Designing a minibinder against a bacterial carbonic anhydrase

A helix rich in charged side chains is a difficult surface to bind. Its lysines and glutamates are well solvated, and a partner that strips away their water must offer something in return, while the nonpolar side chains between them provide only a limited area to bury. This is the problem posed here by a bacterial carbonic anhydrase, and the partner is a helical minibinder of 66 residues.

The target sequence is: MNKHNCQNIVFHCIDFRLINETNDFIKNNYGECDIVSVAGSSKEIADGNNYLLKQIEISHNLHHSVKVILIHHSDCGAYKASYQFNNSKEEKDKQVEDMLKTELIIKEKFPDMTVEKVWAELEEDNVIFSKI

The starting binder is: NKLLELLQKAAKLALKDPEGRKLFNIAAKAFRGGGSKEEVEKAISKIKNPEYKKFLEELIKAIESQ

Here is the predicted structure of the unmutated complex.
């Protein structure tokens, strides 16, 4: 691609345990993307952080991206630092709620963009990616 | 999990109009374990769209079956 265009902007967590698998997943499924790596991925957008929305705006206006990919993962330090969970299901439920809330926020501000939501389950020796 | 299914449905409705956005906020509170039947019943009286009222009735049933 020889223009300043990319179709996608991706949010994912900084967690080092998943970075190689996450990069491979992104490359294999979405190709070239703007990448935003932040603790808890879209957690801060769901919490009202406008700086991260600005990153989407820049990608959309300057690179003409049309899709936002939200990747959240199990056993997230940012979520565990912010909330007390009794089990992994409660953590996943909160993260899924935040991805849905973030999707609404994005669609309200950028009605021409679409949002995909991806769950990365960290297992003992593997990372399993699935759509929400 | 019936509450998650309802939250995902409410998210689709929220993309359609502002009244649908109210459904998402109500469903999200219930999903977090904070909603009550009485609060959802009060919300039903304020919703104009009859399909959205039916959604809230389903939400009450899901709250009661937890």
């Amino acid at each position: 691609m020889n223009k300043h265009n990319c179709q996608n902007i991706v949010f994912h967590c900084i967690d080092f345990r998943l970075i190689n698998e996450t990069n491979d997943f992104i490359k294999n499924n979405y190709g070239e993307c703007d990448i935003v790596s932040v603790a808890g991925s879209s957690k801060e957008i769901a919490d009202g952080n406008n700086y991260l929305l600005k990153q989407i705006e820049i990608s959309h206006n300057l690179h003409h991206s049309v899709k936002v990919i939200l990747i959240h993962h199990s056993d997230c330090g940012a979520y565990k630092a912010s909330y007390q969970f009794n089990n992994s299901k409660e953590e996943k439920d909160k993260q899924v709620e935040d991805m849905l809330k973030t999707e609404l926020i994005i669609k309200e501000k950028f009605p021409d963009m679409t949002v995909e939501k991806v769950w990365a389950e960290l297992e003992e020796d593997n990372v399993i990616f699935s759509k929400i | 999990n019936k509450l998650l299914e309802l939250l995902q449905k409410a998210a689709k409705l929220a993309l359609k109009d502002p009244e649908g956005r109210k459904l998402f906020n109500i469903a999200a509170k219930a999903f977090r374990g904070g909603g009550s039947k009485e609060e959802v019943e009060k919300a039903i009286s304020k919703i104009k769209n009859p399909e959205y009222k039916k959604f809230l009735e389903e939400l009450i049933k899901a709250i009661e079956s937890q």

Every structure here is modelled, and every binding outcome is a prediction from the modelled interface, not a measurement. Each variant is compared with the parent sequence, meaning the best design so far. The first parent is the starting binder, which has no reliable placement on the target.

With L7F, the binder may well hold the target far more avidly, according to the prediction. The complex now takes a definite shape, with Phe7, in the binder's first helix, lying against target Glu97 and Leu100. The ring probably covers the leucine and the glutamate's methylene groups better than Leu7 could. The edit is kept.

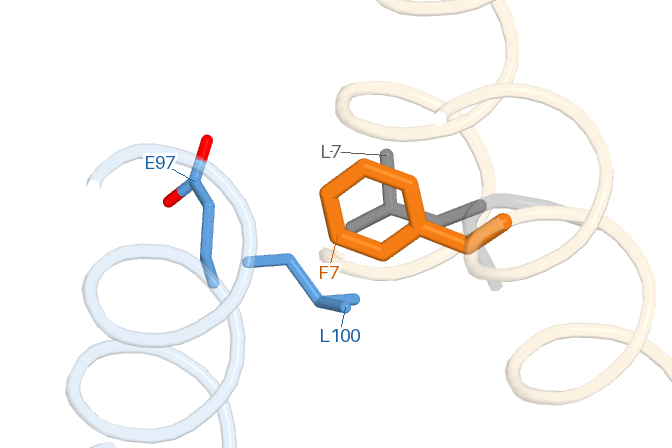
L7F beside target Glu97 and Leu100, with the old side chain gray, the new one orange and target residues blue. Only one of the repeated predictions is pictured each time, with dashes for its possible hydrogen bonds; the discussion ignores those that don't recur across predictions.

As a variant of the parent sequence, A14P is predicted to be a far weaker binder. Binder Ala14 rests against target Leu104, whereas the proline variant cannot be placed reliably. Proline lacks the amide hydrogen needed for a helical hydrogen bond and likely distorts the first helix. Ala14 stays.

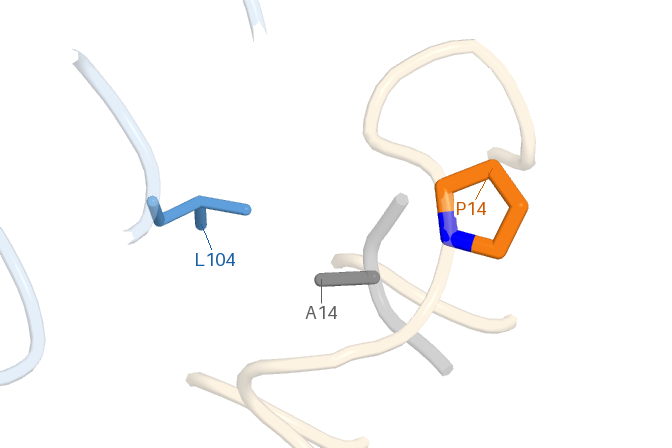
A14P laid onto the parent's pose, near target Leu104.

The computed outcome of L4Q is a large loss of binding. Leu4, early in the binder's first helix, only grazes target Val96, Leu100 and Ile132, yet with glutamine no dependable complex emerges. The leucine may shelter a nonpolar edge of the interface or support the binder's own fold, and it is retained.

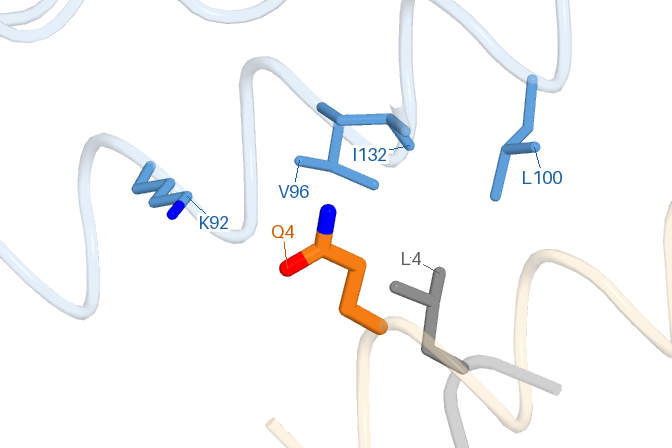
L4Q with target Lys92, Val96, Leu100 and Ile132.

Our model estimates that A11V boosts binding. In the binder's first helix, Ala11 scarcely reaches target Leu104, while Val11 fits against Leu100, Glu103 and Leu104. Binder Gln8 also gains a hydrogen bond to the backbone of target Ile132. The added methyl groups seem to fill a gap, outweighing valine's modest helix propensity. Val11 joins Phe7 in the parent sequence.

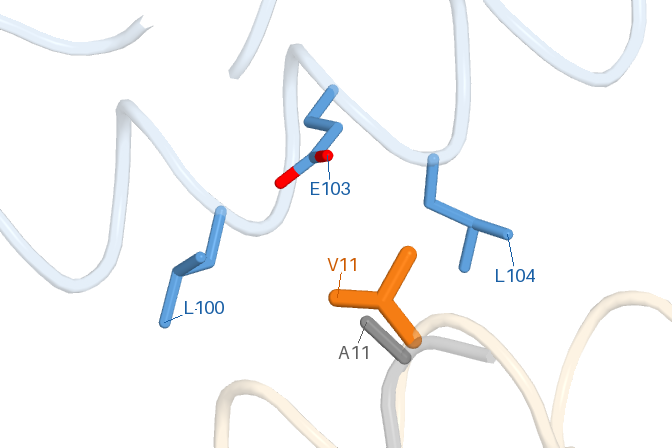
A11V with target Leu100, Glu103 and Leu104.

The I44L variant shows essentially unchanged binding in the model. Position 44 lies in the binder's third helix, where neither isomer makes lasting contact with the target, so the exchange has little obvious way to matter. Ile44 stays.

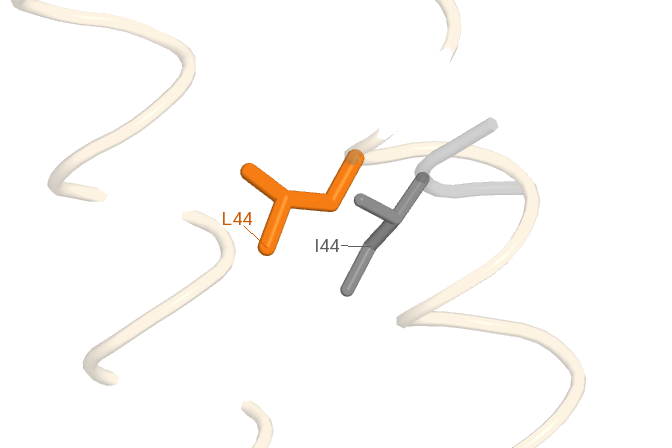
I44L, with no target residue close enough to draw.

With V11Q, the binder is expected to hold the target far less avidly. Binder Val11 sits against target Leu100, Glu103 and Leu104, and glutamine leaves no well-defined complex. A longer side chain ending in an amide presumably fits poorly beside the leucines, which cannot replace its hydrogen bonds to water. The edit is dropped.

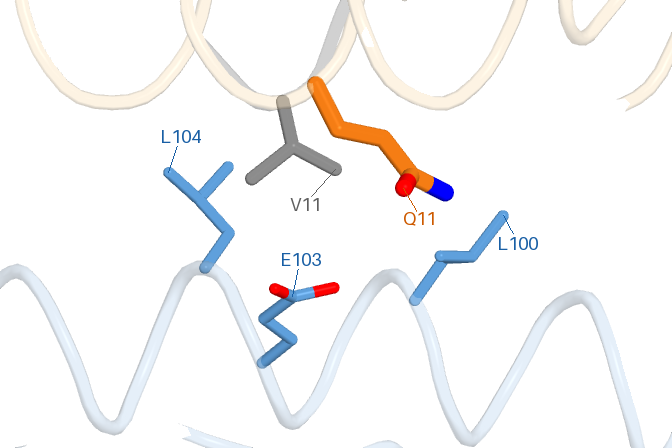
V11Q laid onto the parent's pose, with target Leu100, Glu103 and Leu104.

Relative to the parent sequence, F24Y is a far weaker binder in the model. Phe24, in the binder's second helix, lies against target Lys101 and Leu104, but the tyrosine variant has no trustworthy placement. The only addition is a hydroxyl, which may lack room or a hydrogen-bonding partner. Phe24 remains.

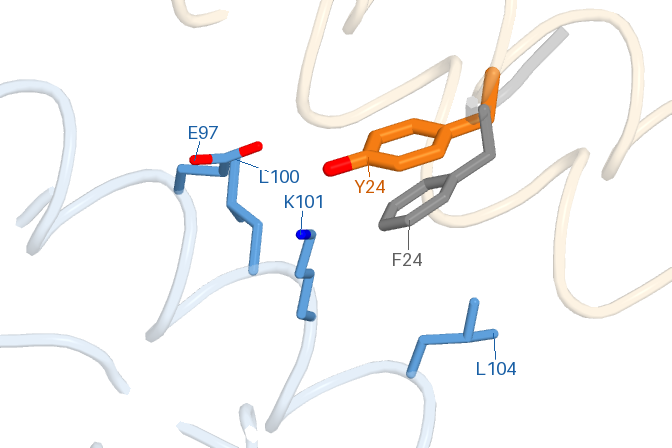
F24Y laid onto the parent's pose, with target Glu97, Leu100, Lys101 and Leu104.

The predicted outcome of L15A is a large loss of binding. Leu15, late in the binder's first helix, contacts target Leu104, Lys107 and Glu108. With alanine the binder shifts, and position 15 meets target Glu97 instead. Binder Phe7 loses Glu97, while Gln8 loses both its contact with target Leu100 and its hydrogen bond to Ile132. Leu15 appears to hold the helix in register, and it stays.

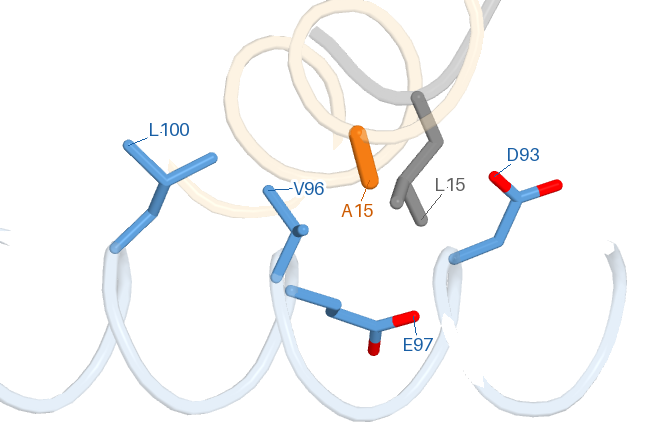
L15A with the old binder laid onto the new pose, near target Asp93, Val96, Glu97 and Leu100.

Our model estimates that F31Y greatly diminishes binding. Phe31, in the binder's second helix, covers target Asp93, Val96 and Glu97, and with tyrosine the placement becomes uncertain. Nearby carboxylates could in principle accept a hydrogen bond, but the hydroxyl may simply crowd them. The edit is discarded.

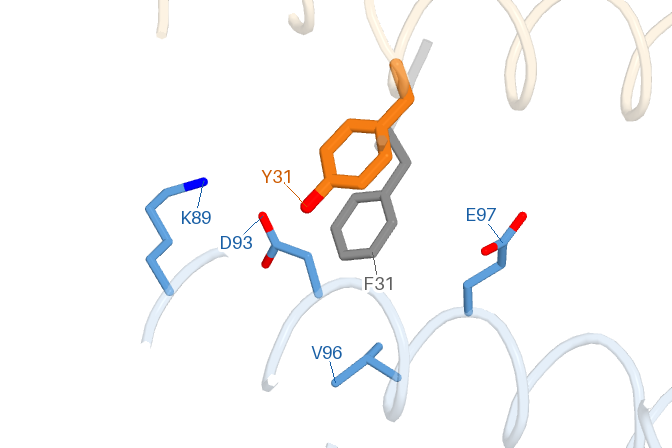
F31Y laid onto the parent's pose, with target Lys89, Asp93, Val96 and Glu97.

The L15F variant shows sharply reduced binding in the prediction. The fit of binder Leu15 against target Leu104, Lys107 and Glu108 gives way to a poorly defined complex. Since both a smaller and a larger nonpolar residue fare badly, shape seems to matter as well as hydrophobicity. Leucine is retained.

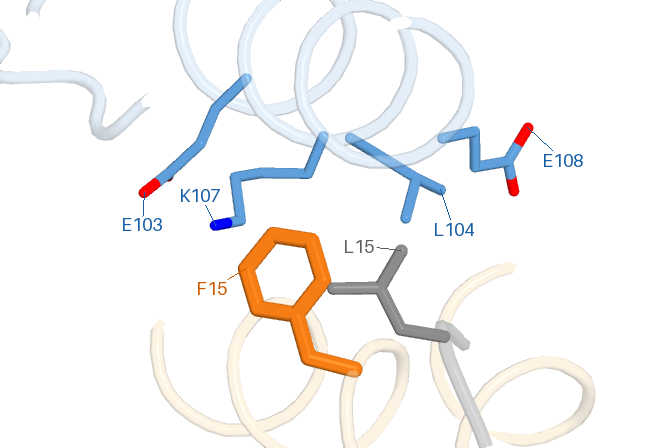
L15F with target Glu103, Leu104, Lys107 and Glu108.

With A28K, the modelled binder may well hold the target far less avidly. Ala28, in the binder's second helix, just brushes target Glu97. Lysine makes fuller contact with Glu97 and reaches Lys101, but brings its positive charge close to that target lysine. Repulsion, crowding or both probably outweigh the added contact, and the edit is dropped.

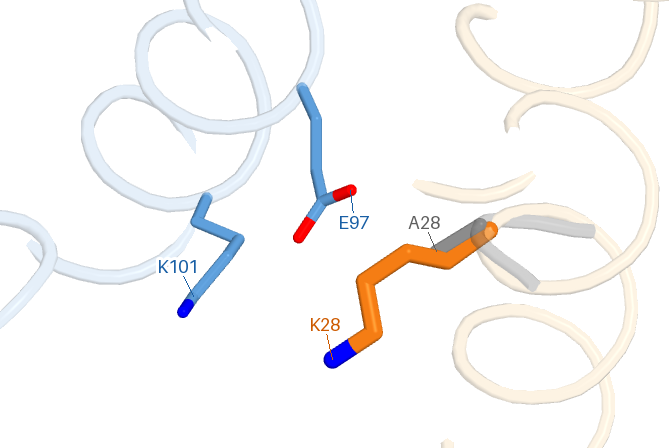
A28K with target Glu97 and Lys101.

As a variant of the parent sequence, Q8K is predicted to be about equally effective. Lys8, in the binder's first helix, keeps the contact with target Leu100 but gives up the hydrogen bond to the Ile132 backbone. That bond thus seems dispensable, or lysine compensates in a way the contacts do not show. Gln8 stays.

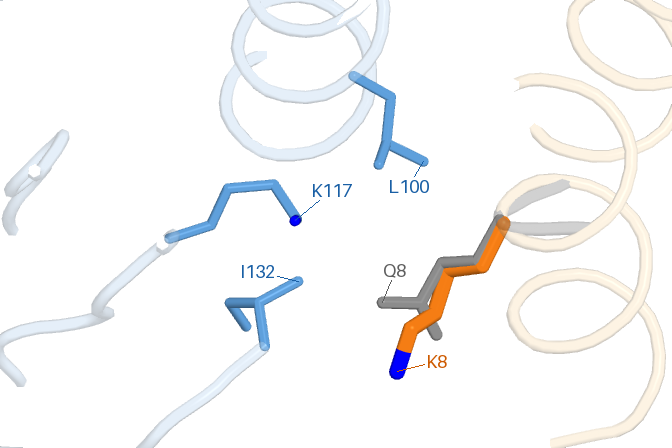
Q8K with target Leu100, Lys117 and Ile132.

The modelled outcome of V11F/F24M is a large loss of binding. In the parent, binder Val11 contacts target Leu100, Glu103 and Leu104, and Phe24 contacts Lys101 and Leu104. The variant has no reliable placement. A ring may overfill position 11, and methionine may lack the flat face suited to position 24, but the effects cannot be separated. Neither edit is kept.

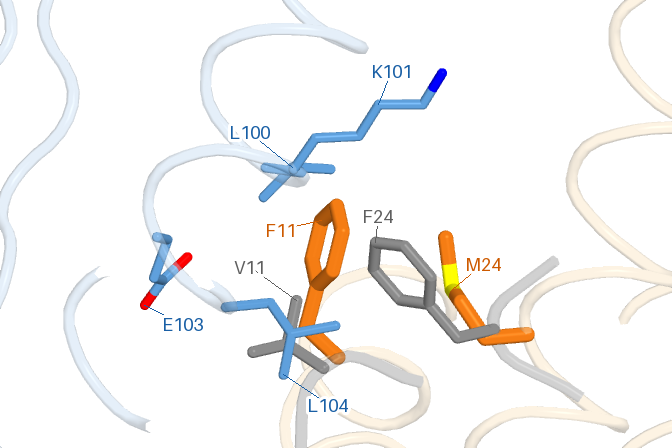
V11F/F24M laid onto the parent's pose, with target Leu100, Lys101, Glu103 and Leu104.

Our model estimates that A28H severely diminishes binding. The light contact of binder Ala28 with target Glu97 gives way to an uncertain complex. Histidine is mostly uncharged at neutral pH, so bulk is a likelier common cause than charge for this result and the lysine one. Alanine remains.

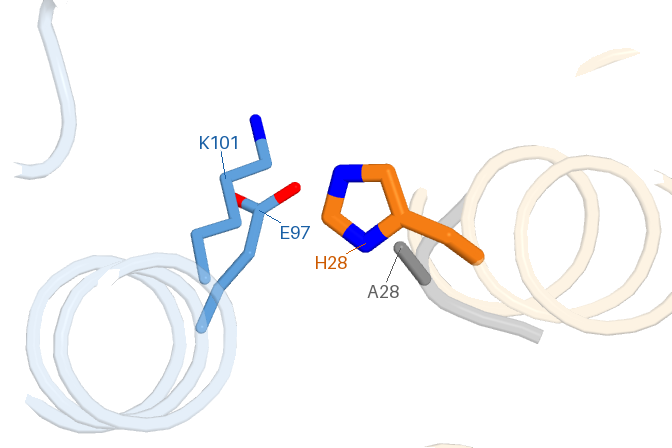
A28H laid onto the parent's pose, with target Glu97 and Lys101.

The Q8D/R32M variant shows greatly reduced binding in the model. In the parent, binder Gln8 meets target Leu100 and the Ile132 backbone. Arg32, in the binder's second helix, lies along target Asp93, Lys94 and Glu97, forming a salt bridge with Glu97 despite the like charge of Lys94 nearby. The variant cannot be placed dependably. Methionine cannot form that bridge, and aspartate puts a short, charged side chain by a leucine, so either edit could be responsible. Both are dropped.

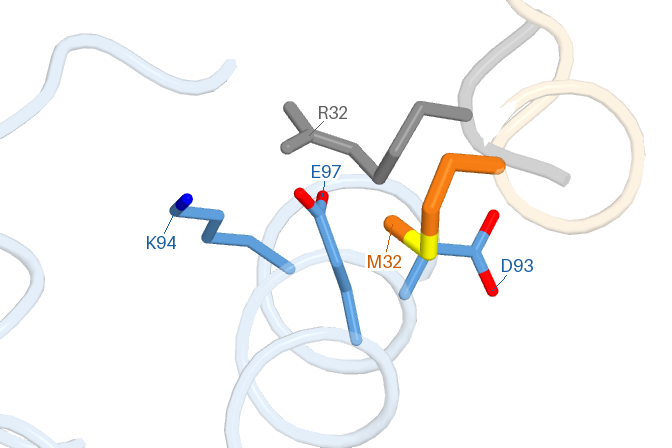
R32M with target Asp93, Lys94 and Glu97.

With A28G, the binder is predicted to hold the target far less avidly. Binder Ala28 hardly reaches target Glu97, yet removing its methyl group leaves no settled complex. The contacts do not explain this, though glycine may loosen the second helix. Taken with lysine and histidine, the result suggests that this position needs to be both small and helix-forming. Ala28 stays.

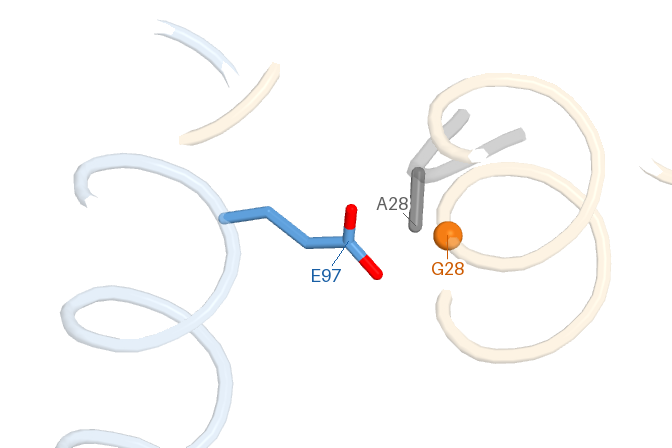
A28G with target Glu97.

Compared with the parent sequence, F7V is computed to be a weaker binder. Binder Val7 still meets target Leu100 but no longer reaches Glu97, and neighboring Gln8 loses its own contact with Leu100. Both valine and the original leucine fall short of phenylalanine, which points to the reach and breadth of the ring. Phe7 is retained.

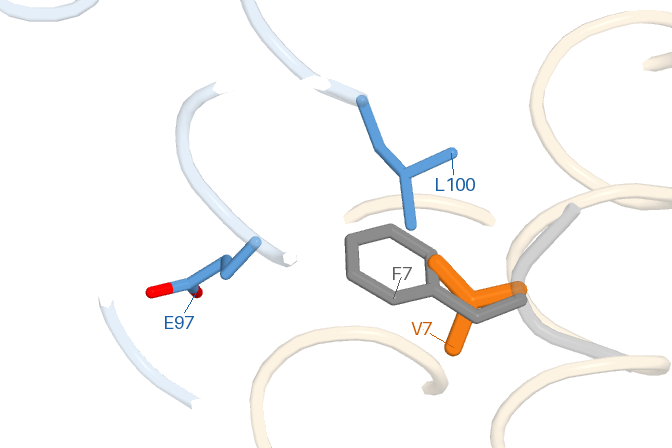
F7V with target Glu97 and Leu100.

The predicted outcome of K12D/I47S is a gain in binding. Lys12, in the binder's first helix, has no lasting target contact, while Asp12 just reaches target Lys107. Position 47, in a binder loop, makes no persistent contact before or after. Reversing a positive charge near a target lysine is plausibly favorable, but no salt bridge appears and neither edit is tested alone, so the gain belongs to the pair. Both enter the parent sequence.

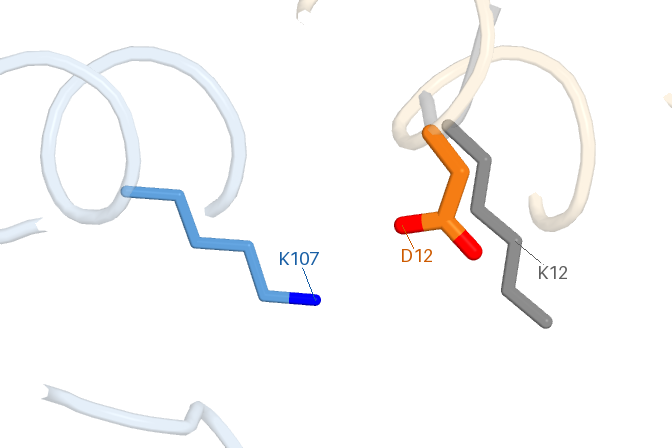
K12D with target Lys107.

Our model estimates that R32F greatly diminishes binding. Binder Phe32 still lies against target Asp93 and Lys94, and it removes the like charge near Lys94, but the contact and salt bridge with Glu97 disappear. That ion pair appears to be worth more than the repulsion costs. Arg32 stays.

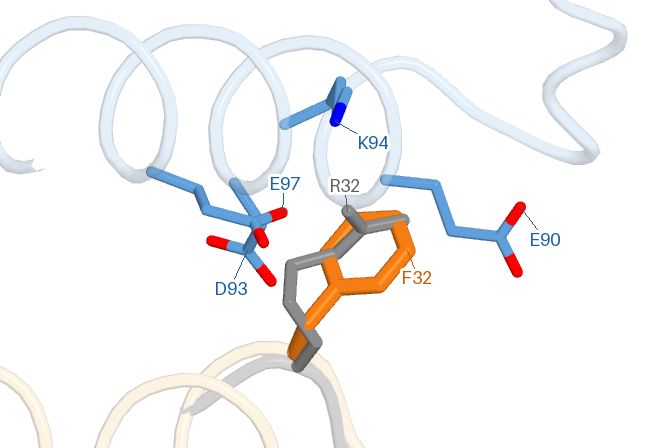
R32F with target Glu90, Asp93, Lys94 and Glu97.

The best design overall carries L7F/A11V/K12D/I47S. It has a confidently modelled interface and is predicted to bind far better than the starting binder.

Its sequence is: NKLLELFQKAVDLALKDPEGRKLFNIAAKAFRGGGSKEEVEKAISKSKNPEYKKFLEELIKAIESQ

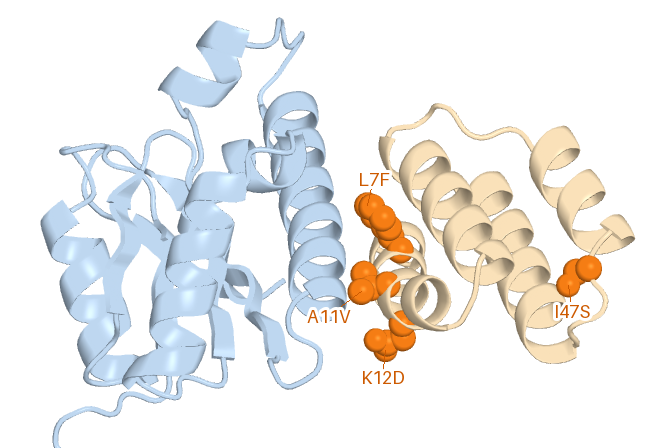
The whole final complex, with the target pale blue, the binder pale orange and side chains that differ from the start as orange spheres.

The predictions favor a binder whose first two helices cover target Leu100 and Leu104 with closely fitted nonpolar side chains. On the binder's first helix, that means an aromatic ring at position 7, a compact valine at 11, alanine at 14 and leucines at 4 and 15. Position 8 accepts glutamine or lysine, both of which lie against target Leu100. On the second helix, the predictions favor phenylalanines at 24 and 31, with alanine at 28 between them.

Charge pairing flanks this nonpolar center. Binder Arg32 forms a salt bridge with target Glu97, and binder Arg21, which no variant tests, forms one with target Glu108. Binder Asp12 and Ser47 are favored together, with their separate contributions unknown.

The predictions disfavor glutamine in place of the binder's nonpolar residues at 4 and 11, hydroxyls on the rings at 24 and 31, a smaller or larger side chain at 15 or 28, proline within the first helix, and loss of the positive charge at 32. In the model, this target rewards side chains that fit the space around its exposed leucines, with complementary charges on either side.